# Side-chain replacements in a minibinder against a VapC family toxin

The site posed a mixed chemical problem: a binder had to cover nonpolar helical surface while accommodating the charged side chains beside it. The target was a type II toxin-antitoxin system VapC family toxin from Burkholderiales, and the binder was a helical protein of 93 residues. All structures and outcomes were computed, with nothing measured in a laboratory.

Target sequence: MSADLLEGGYLLDTNVLSELMREAPAPEVLHWFAAQTSNRLYTCTINQAETLAGIAVLPAGKRRDALARAAQQIFEDGFAGRCLAFGSGSAEQFALVIAQRKRMGRPIEAVDAQVAAVALAAHLKLVTRNAKDFAGIDSLEVINPWQPH

Starting design and initial lead: MSNSENVEMAYLFSLVPLILMLGSFAEAMGLDDEEAEEFFDVIEEAFKDALEDAESMEEAYEILKEFKEEVKEAYEEYKESGNFEELLRRFRR

The predicted pose of the binder on its target:
Amino acid sequence: MSADLLEGGYLLDTNVLSELMREAPAPEVLHWFAAQTSNRLYTCTINQAETLAGIAVLPAGKRRDALARAAQQIFEDGFAGRCLAFGSGSAEQFALVIAQRKRMGRPIEAVDAQVAAVALAAHLKLVTRNAKDFAGIDSLEVINPWQPH
Amino acid sequence: MSNSENVEMAYLFSLVPLILMLGSFAEAMGLDDEEAEEFFDVIEEAFKDALEDAESMEEAYEILKEFKEEVKEAYEEYKESGNFEELLRRFRR
Repeated sequence: MSADLLEGGYLLDTNVLSELMREAPAPEVLHWFAAQTSNRLYTCTINQAETLAGIAVLPAGKRRDALARAAQQIFEDGFAGRCLAFGSGSAEQFALVIAQRKRMGRPIEAVDAQVAAVALAAHLKLVTRNAKDFAGIDSLEVINPWQPH
Repeated sequence: MSNSENVEMAYLFSLVPLILMLGSFAEAMGLDDEEAEEFFDVIEEAFKDALEDAESMEEAYEILKEFKEEVKEAYEEYKESGNFEELLRRFRR
């Protein structure tokens, strides 16, 4: 086990990425983000897909094309090697997450379960505004940077 | 090395709101496709240059905030002058 697992890495959910793309991000989110080392920041292809889809539905034109290029650079350059895929490596965690939430009577959306599964499989803490959406998932640490304690 | 990567991340995230602002200005100025592309390219390059000496993510975001205000001021001057080339000249090397 590497020393990085003791300090932990972070998987950034789509709502955190979106906040950092705002003209004036919430100060507590910006402060949290600025305190991190970039090589410990991860995201996943599900968050990438949500971001790219949000741009793809905008009116066609030079603005949309420029936004698409900027978003691509975030995922390819900013998160180079740290944009993790949901796949066979996280499938078991996905099944456990689904089952845990079903037993609680609080089923989780499939997209959120995929994000949680990627975080669990990679031993990452999940960073999201919507911490309640991930409640009760064993071994998953969830951080809401809008609430900095 | 982690410092340069952190500043690069701040730059990359900040391109999104910058492009949204520039798009609104380009539309309001009635720029054609070629003019709009030049407008984006010139301003984005100046933005990247403004970050060249940033030493932290927090410093990078402060520089970004000040840079966005400079672009807004230049646009306000353009509204009175109508001089697109003068606006671009403000940001060219």

## 1. F13E, E58L and Y61F

Binder F13 lay against target L17, L20, M21, F33, I74 and F79. Binder E58 hydrogen-bonded to target H31, and binder Y61 touched target L30. Taking on F13E, E58L and Y61F brought a large predicted loss of binding. The variant could not be placed reliably. Burying a carboxylate among nonpolar residues was a likely cause, although F13E was not tested alone.

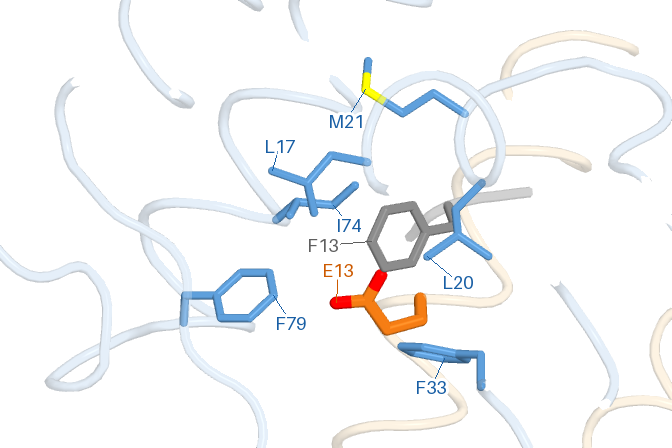
F13E, with the old side chain gray, the new one orange, and target L17, L20, M21, F33, I74 and F79 blue. Dashes in these pictures mark polar contacts in a single prediction; a bond that most other predictions lack is treated as absent in the text.

## 2. M9H and P17L

Binder M9 contacted target F33, S38, G78 and F79, while binder P17 met target M21, R22 and E23. The computed consequence of M9H with P17L was much worse binding. Again no dependable complex emerged. Polar histidine may have suited the aromatic surroundings poorly, or losing proline may have reshaped the first helix.

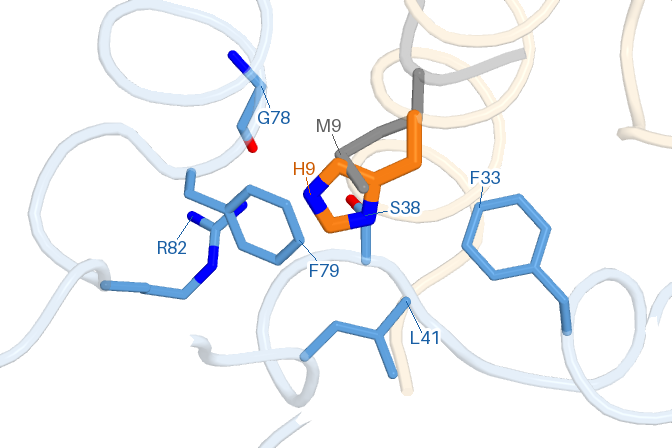
M9H, laid onto the earlier pose, with target F33, S38, L41, G78, F79 and R82.

## 3. N6Q and L20A

Binder N6 hydrogen-bonded to the backbone of target S38, and binder L20 rested on target R63 and L67. Per the model, N6Q with L20A probably raised affinity, and this variant became the current lead.

Glutamine bonded to the backbone of target A34, while alanine only grazed its neighbors. Binder M1 gained backbone hydrogen bonds with target Q36, T37 and N39, which may have outweighed contacts lost by binder E5 and M9.

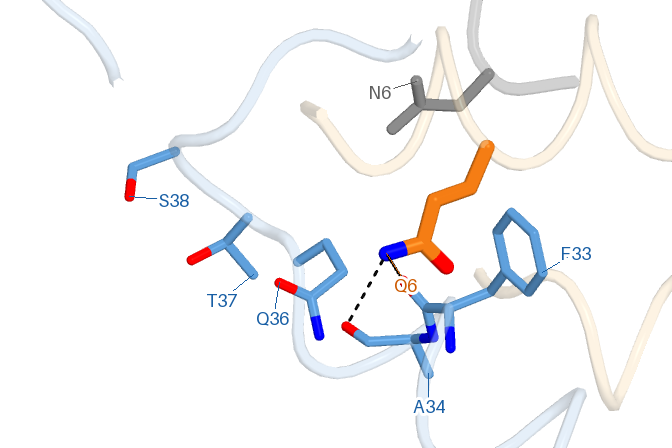
N6Q with target F33, A34, Q36, T37 and S38.

## 4. F13M and D32Q

Binder F13 contacted target L17, L20, M21, I74 and F79, whereas binder D32, in a loop, only brushed target K62. The modelled complex bearing F13M and D32Q was likely tighter, and both replacements were carried forward.

Methionine reached only target L20 and I74, and glutamine remained peripheral, so local contacts did not explain the gain. Binder M1 moved onto target F33 and A34.

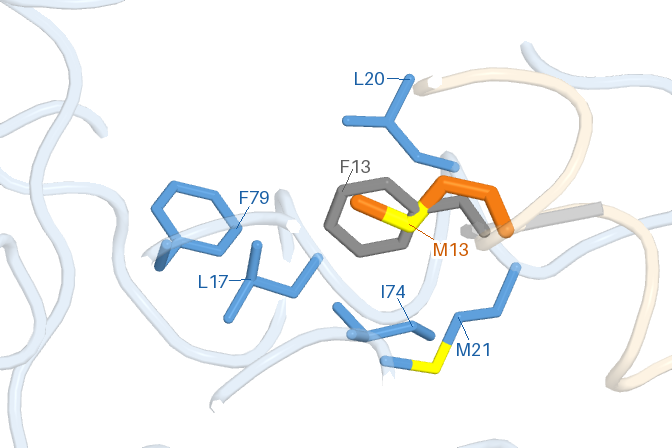
F13M with target L17, L20, M21, I74 and F79.

## 5. E5D and K65E

In the current lead, binder E5 hydrogen-bonded to target S38, and binder K65 grazed target E23. Introducing E5D and K65E was predicted to weaken binding, so neither was kept.

The pose shifted and the hydrogen bond disappeared. Aspartate may have been too short to maintain it, and the new glutamate may have been repelled by target E23.

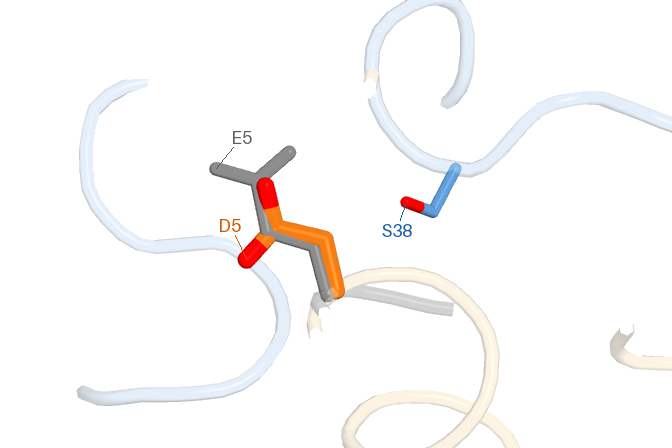
E5D near target S38, with the old binder laid onto the new pose.

## 6. L15I and A20G

Binder L15 lightly touched target A70 and Q73, and binder A20 made a backbone hydrogen bond to target R63. With L15I and A20G installed, the design was a far inferior binder in the prediction.

Isoleucine held no stable contact, and the bond to target R63 was lost. Both new residues favor helices less than those they replaced, which may have unsettled the first helix.

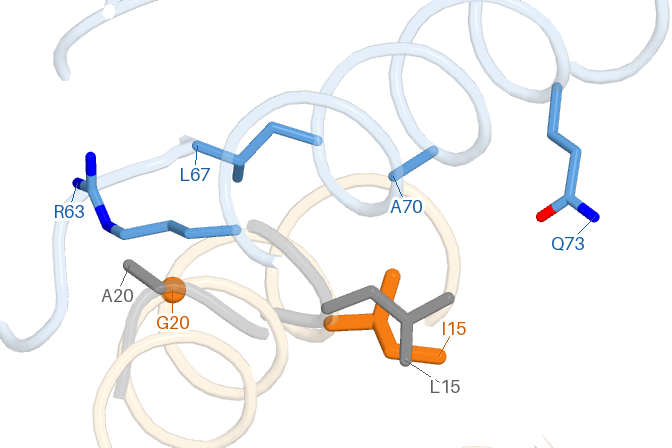
A20G and L15I with target R63, L67, A70 and Q73.

## 7. M1Y and L12V

Binder M1 lay against target F33, A34 and S38 and bonded through its backbone to target A34 and Q36. Binder L12 touched target D77. Adopting M1Y and L12V resulted in a large computed loss of binding.

Tyrosine merely skimmed target T37, and valine met target Q73 and I74. Release of the binder's N-terminus was one plausible cause, and a β-branched residue within the helix was another.

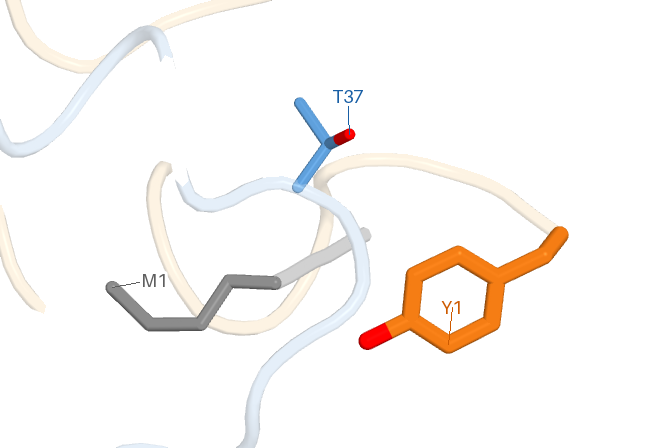
M1Y near target T37, with the old binder laid onto the new pose.

## 8. L12N and A20N

L12N and A20N replaced the binder leucine beside target D77 and the alanine bonded to target R63. As a consequence, predicted binding worsened sharply.

Binder N12 hydrogen-bonded to target Q73, but binder N20 lost the backbone bond. The new polar contact probably did not repay asparagine's cost in desolvation and helix stability.

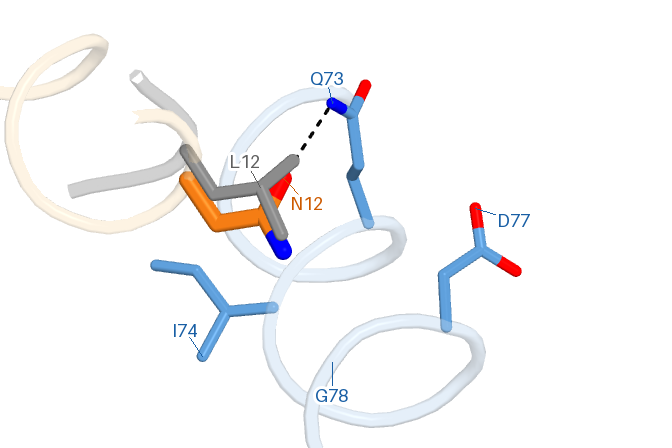
L12N with target Q73, I74, D77 and G78.

## 9. Q32D and F84L

Binder Q32 scarcely reached target K62, and binder F84, in the fourth helix, had no lasting target contact. According to the model, Q32D with F84L probably lowered affinity greatly.

Neither position gained contacts, although binder M1 left target F33 and A34. The interface offered no clear explanation, and an effect on the binder's own fold remained possible.

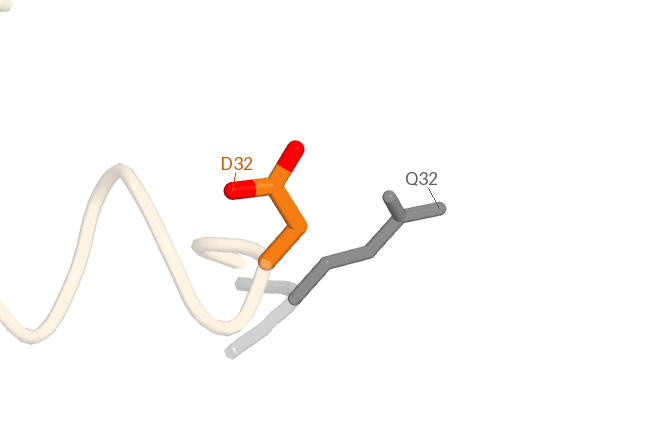
Q32D, with no target residue close enough to be drawn.

## 10. V16T and M57F

Binder V16 touched target M21, and binder M57, in the third helix, spanned target L30, F33 and A34. The modelled complex bearing V16T and M57F was likely much looser than that of the current lead.

Threonine still met target M21, but phenylalanine retained only target L30. A rigid ring may have fitted less well than flexible methionine, and threonine brought a hydroxyl to a nonpolar contact.

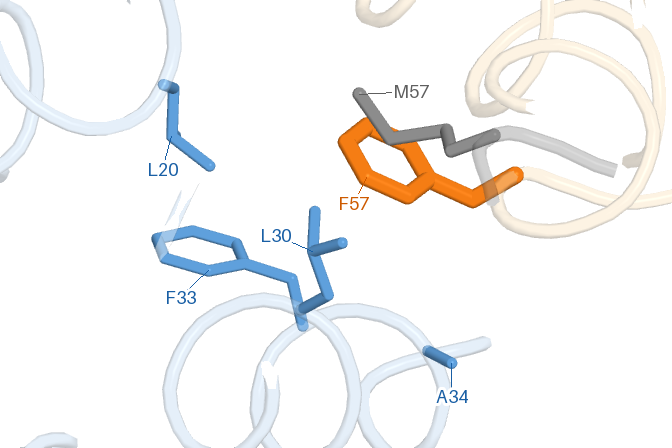
M57F with target L20, L30, F33 and A34.

## 11. L15Y, A20L and S24A

Binder L15 grazed target A70 and Q73, while target R63 was bonded by binder A20 and brushed by binder S24. When L15Y, A20L and S24A were introduced, expected binding weakened greatly.

Tyrosine settled against target A70 and Q73, and leucine against target R63 and L67, but binder F40 lost target A66. The added bulk may have disturbed the seating of the second helix.

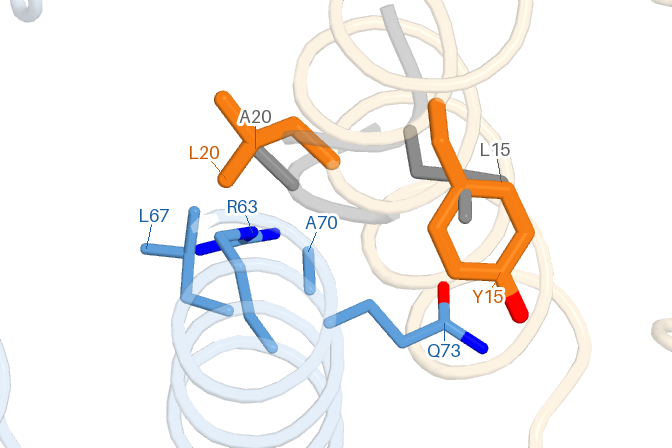
A20L and L15Y with target R63, L67, A70 and Q73.

## 12. P17V and K68R

Binder P17 lay against target M21, R22 and E23, and binder K68 formed a salt bridge with target E23. With P17V and K68R in place, the binder was predicted to be far inferior.

Valine kept proline's partners, while arginine bonded to the backbone of target E23 without the salt bridge. Losing either that charge pair or proline's helix geometry could have been responsible.

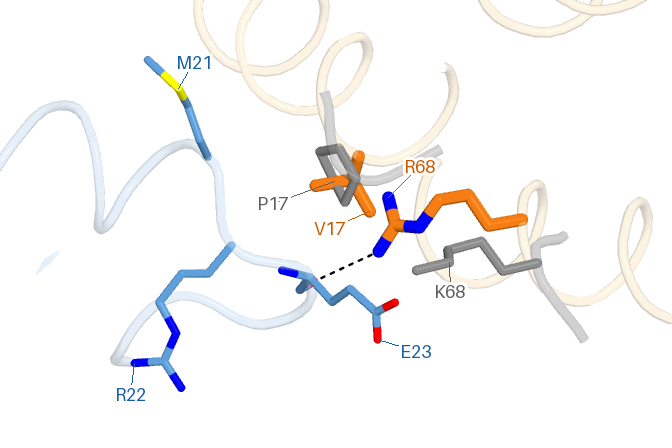
P17V and K68R with target M21, R22 and E23.

## 13. A20W and E27W

Binder A20 made its backbone bond to target R63, which binder E27 only skimmed. Taking on A20W and E27W left predicted binding about the same, and the current lead stood.

Binder W20 kept the bond and covered target L58, R63 and L67, while binder W27 found no stable partner. Bulk thus appeared tolerable at position 20, although binder F40 again lost target A66, so that loss alone could not explain round 11.

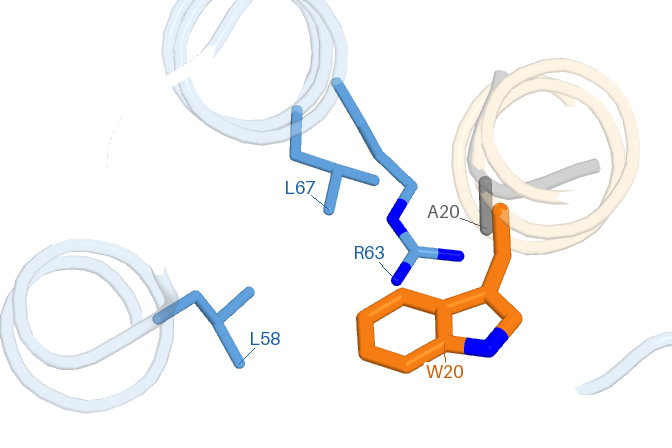
A20W with target L58, R63 and L67.

## 14. Q32S and E44K

Binder Q32 brushed target K62, and binder E44, in the second helix, formed a salt bridge with target R69. The computed effect of Q32S with E44K was worse binding.

Serine stayed marginal, and lysine had no consistent contact. The broken salt bridge may have contributed, but binder M1 also left target F33 and A34, as it had when binder Q32 was replaced before.

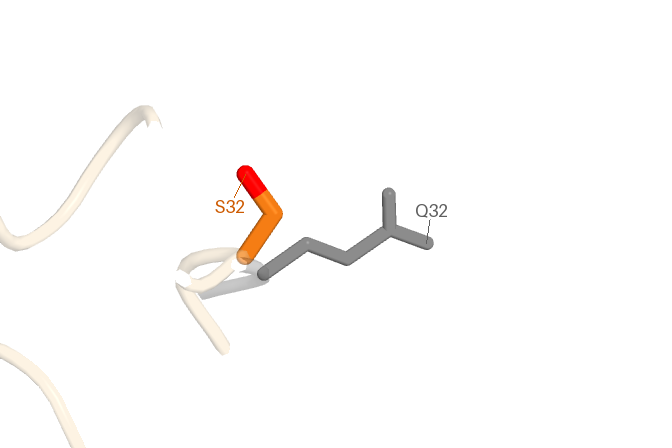
Q32S, with no target residue near enough to be shown.

## 15. M13F, I19F and E44K

Binder M13 touched target L20 and I74, binder I19 met target A66 and L67, and binder E44 paired with target R69. Per the model, M13F, I19F and E44K together probably boosted affinity, and all were kept.

Binder F13 regained target L17, M21 and F79, binder F19 lay across target A66, R69 and A70, and binder K44 hydrogen-bonded to target Q73. Broader aromatic packing plausibly outweighed the lost salt bridge, although no replacement was isolated.

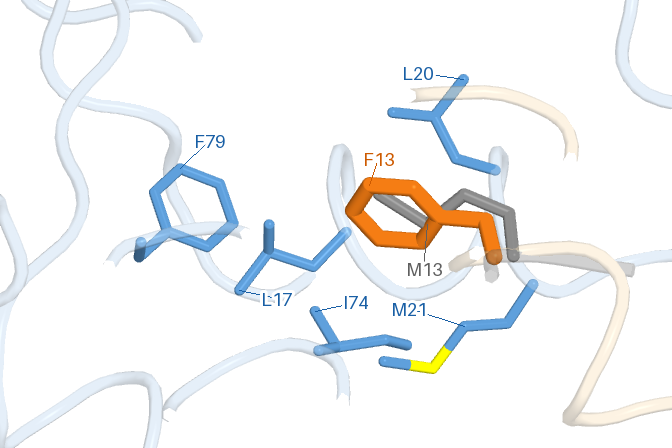
M13F with target L17, L20, M21, I74 and F79.

## The final design and what the predictions favored

The design from round 15 was the best overall, with far better predicted binding than the start. It carried N6Q, I19F, L20A, D32Q and E44K.

Final sequence: MSNSEQVEMAYLFSLVPLFAMLGSFAEAMGLQDEEAEEFFDVIKEAFKDALEDAESMEEAYEILKEFKEEVKEAYEEYKESGNFEELLRRFRR

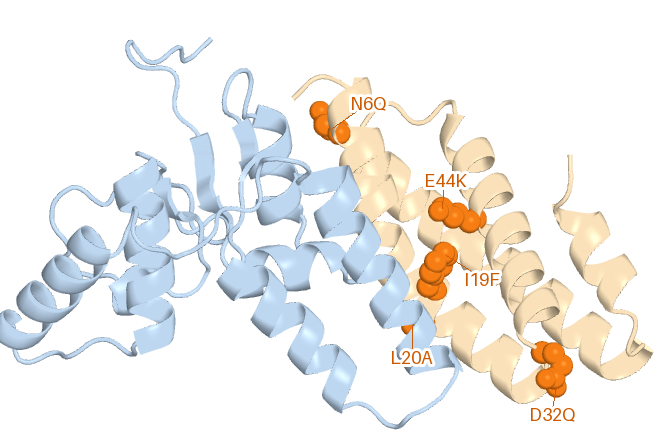
The final complex, with the target pale blue, the binder pale orange and side chains that differ from the start as orange spheres.

The predictions favored a nonpolar face on the binder's first helix, formed by M9, L12, F13, V16, P17 and F19. Position 13 suited phenylalanine or methionine against target L20 and I74, while alanine sufficed at position 20. On the third helix, binder M57 and Y61 covered target L30.

Around this core, the favored design had binder M1 and Q6 near target F33 to Q36, binder K68 paired with target E23, and binder K44 bonded to target Q73. Glutamine at binder position 32 accompanied better predictions for unclear reasons.

Because replacements always came in groups, the cautions remained tentative. The predictions disfavored charged or polar residues on the nonpolar face, glycine or asparagine at position 20, aromatic rings in place of binder M1 or M57, and removal of binder P17.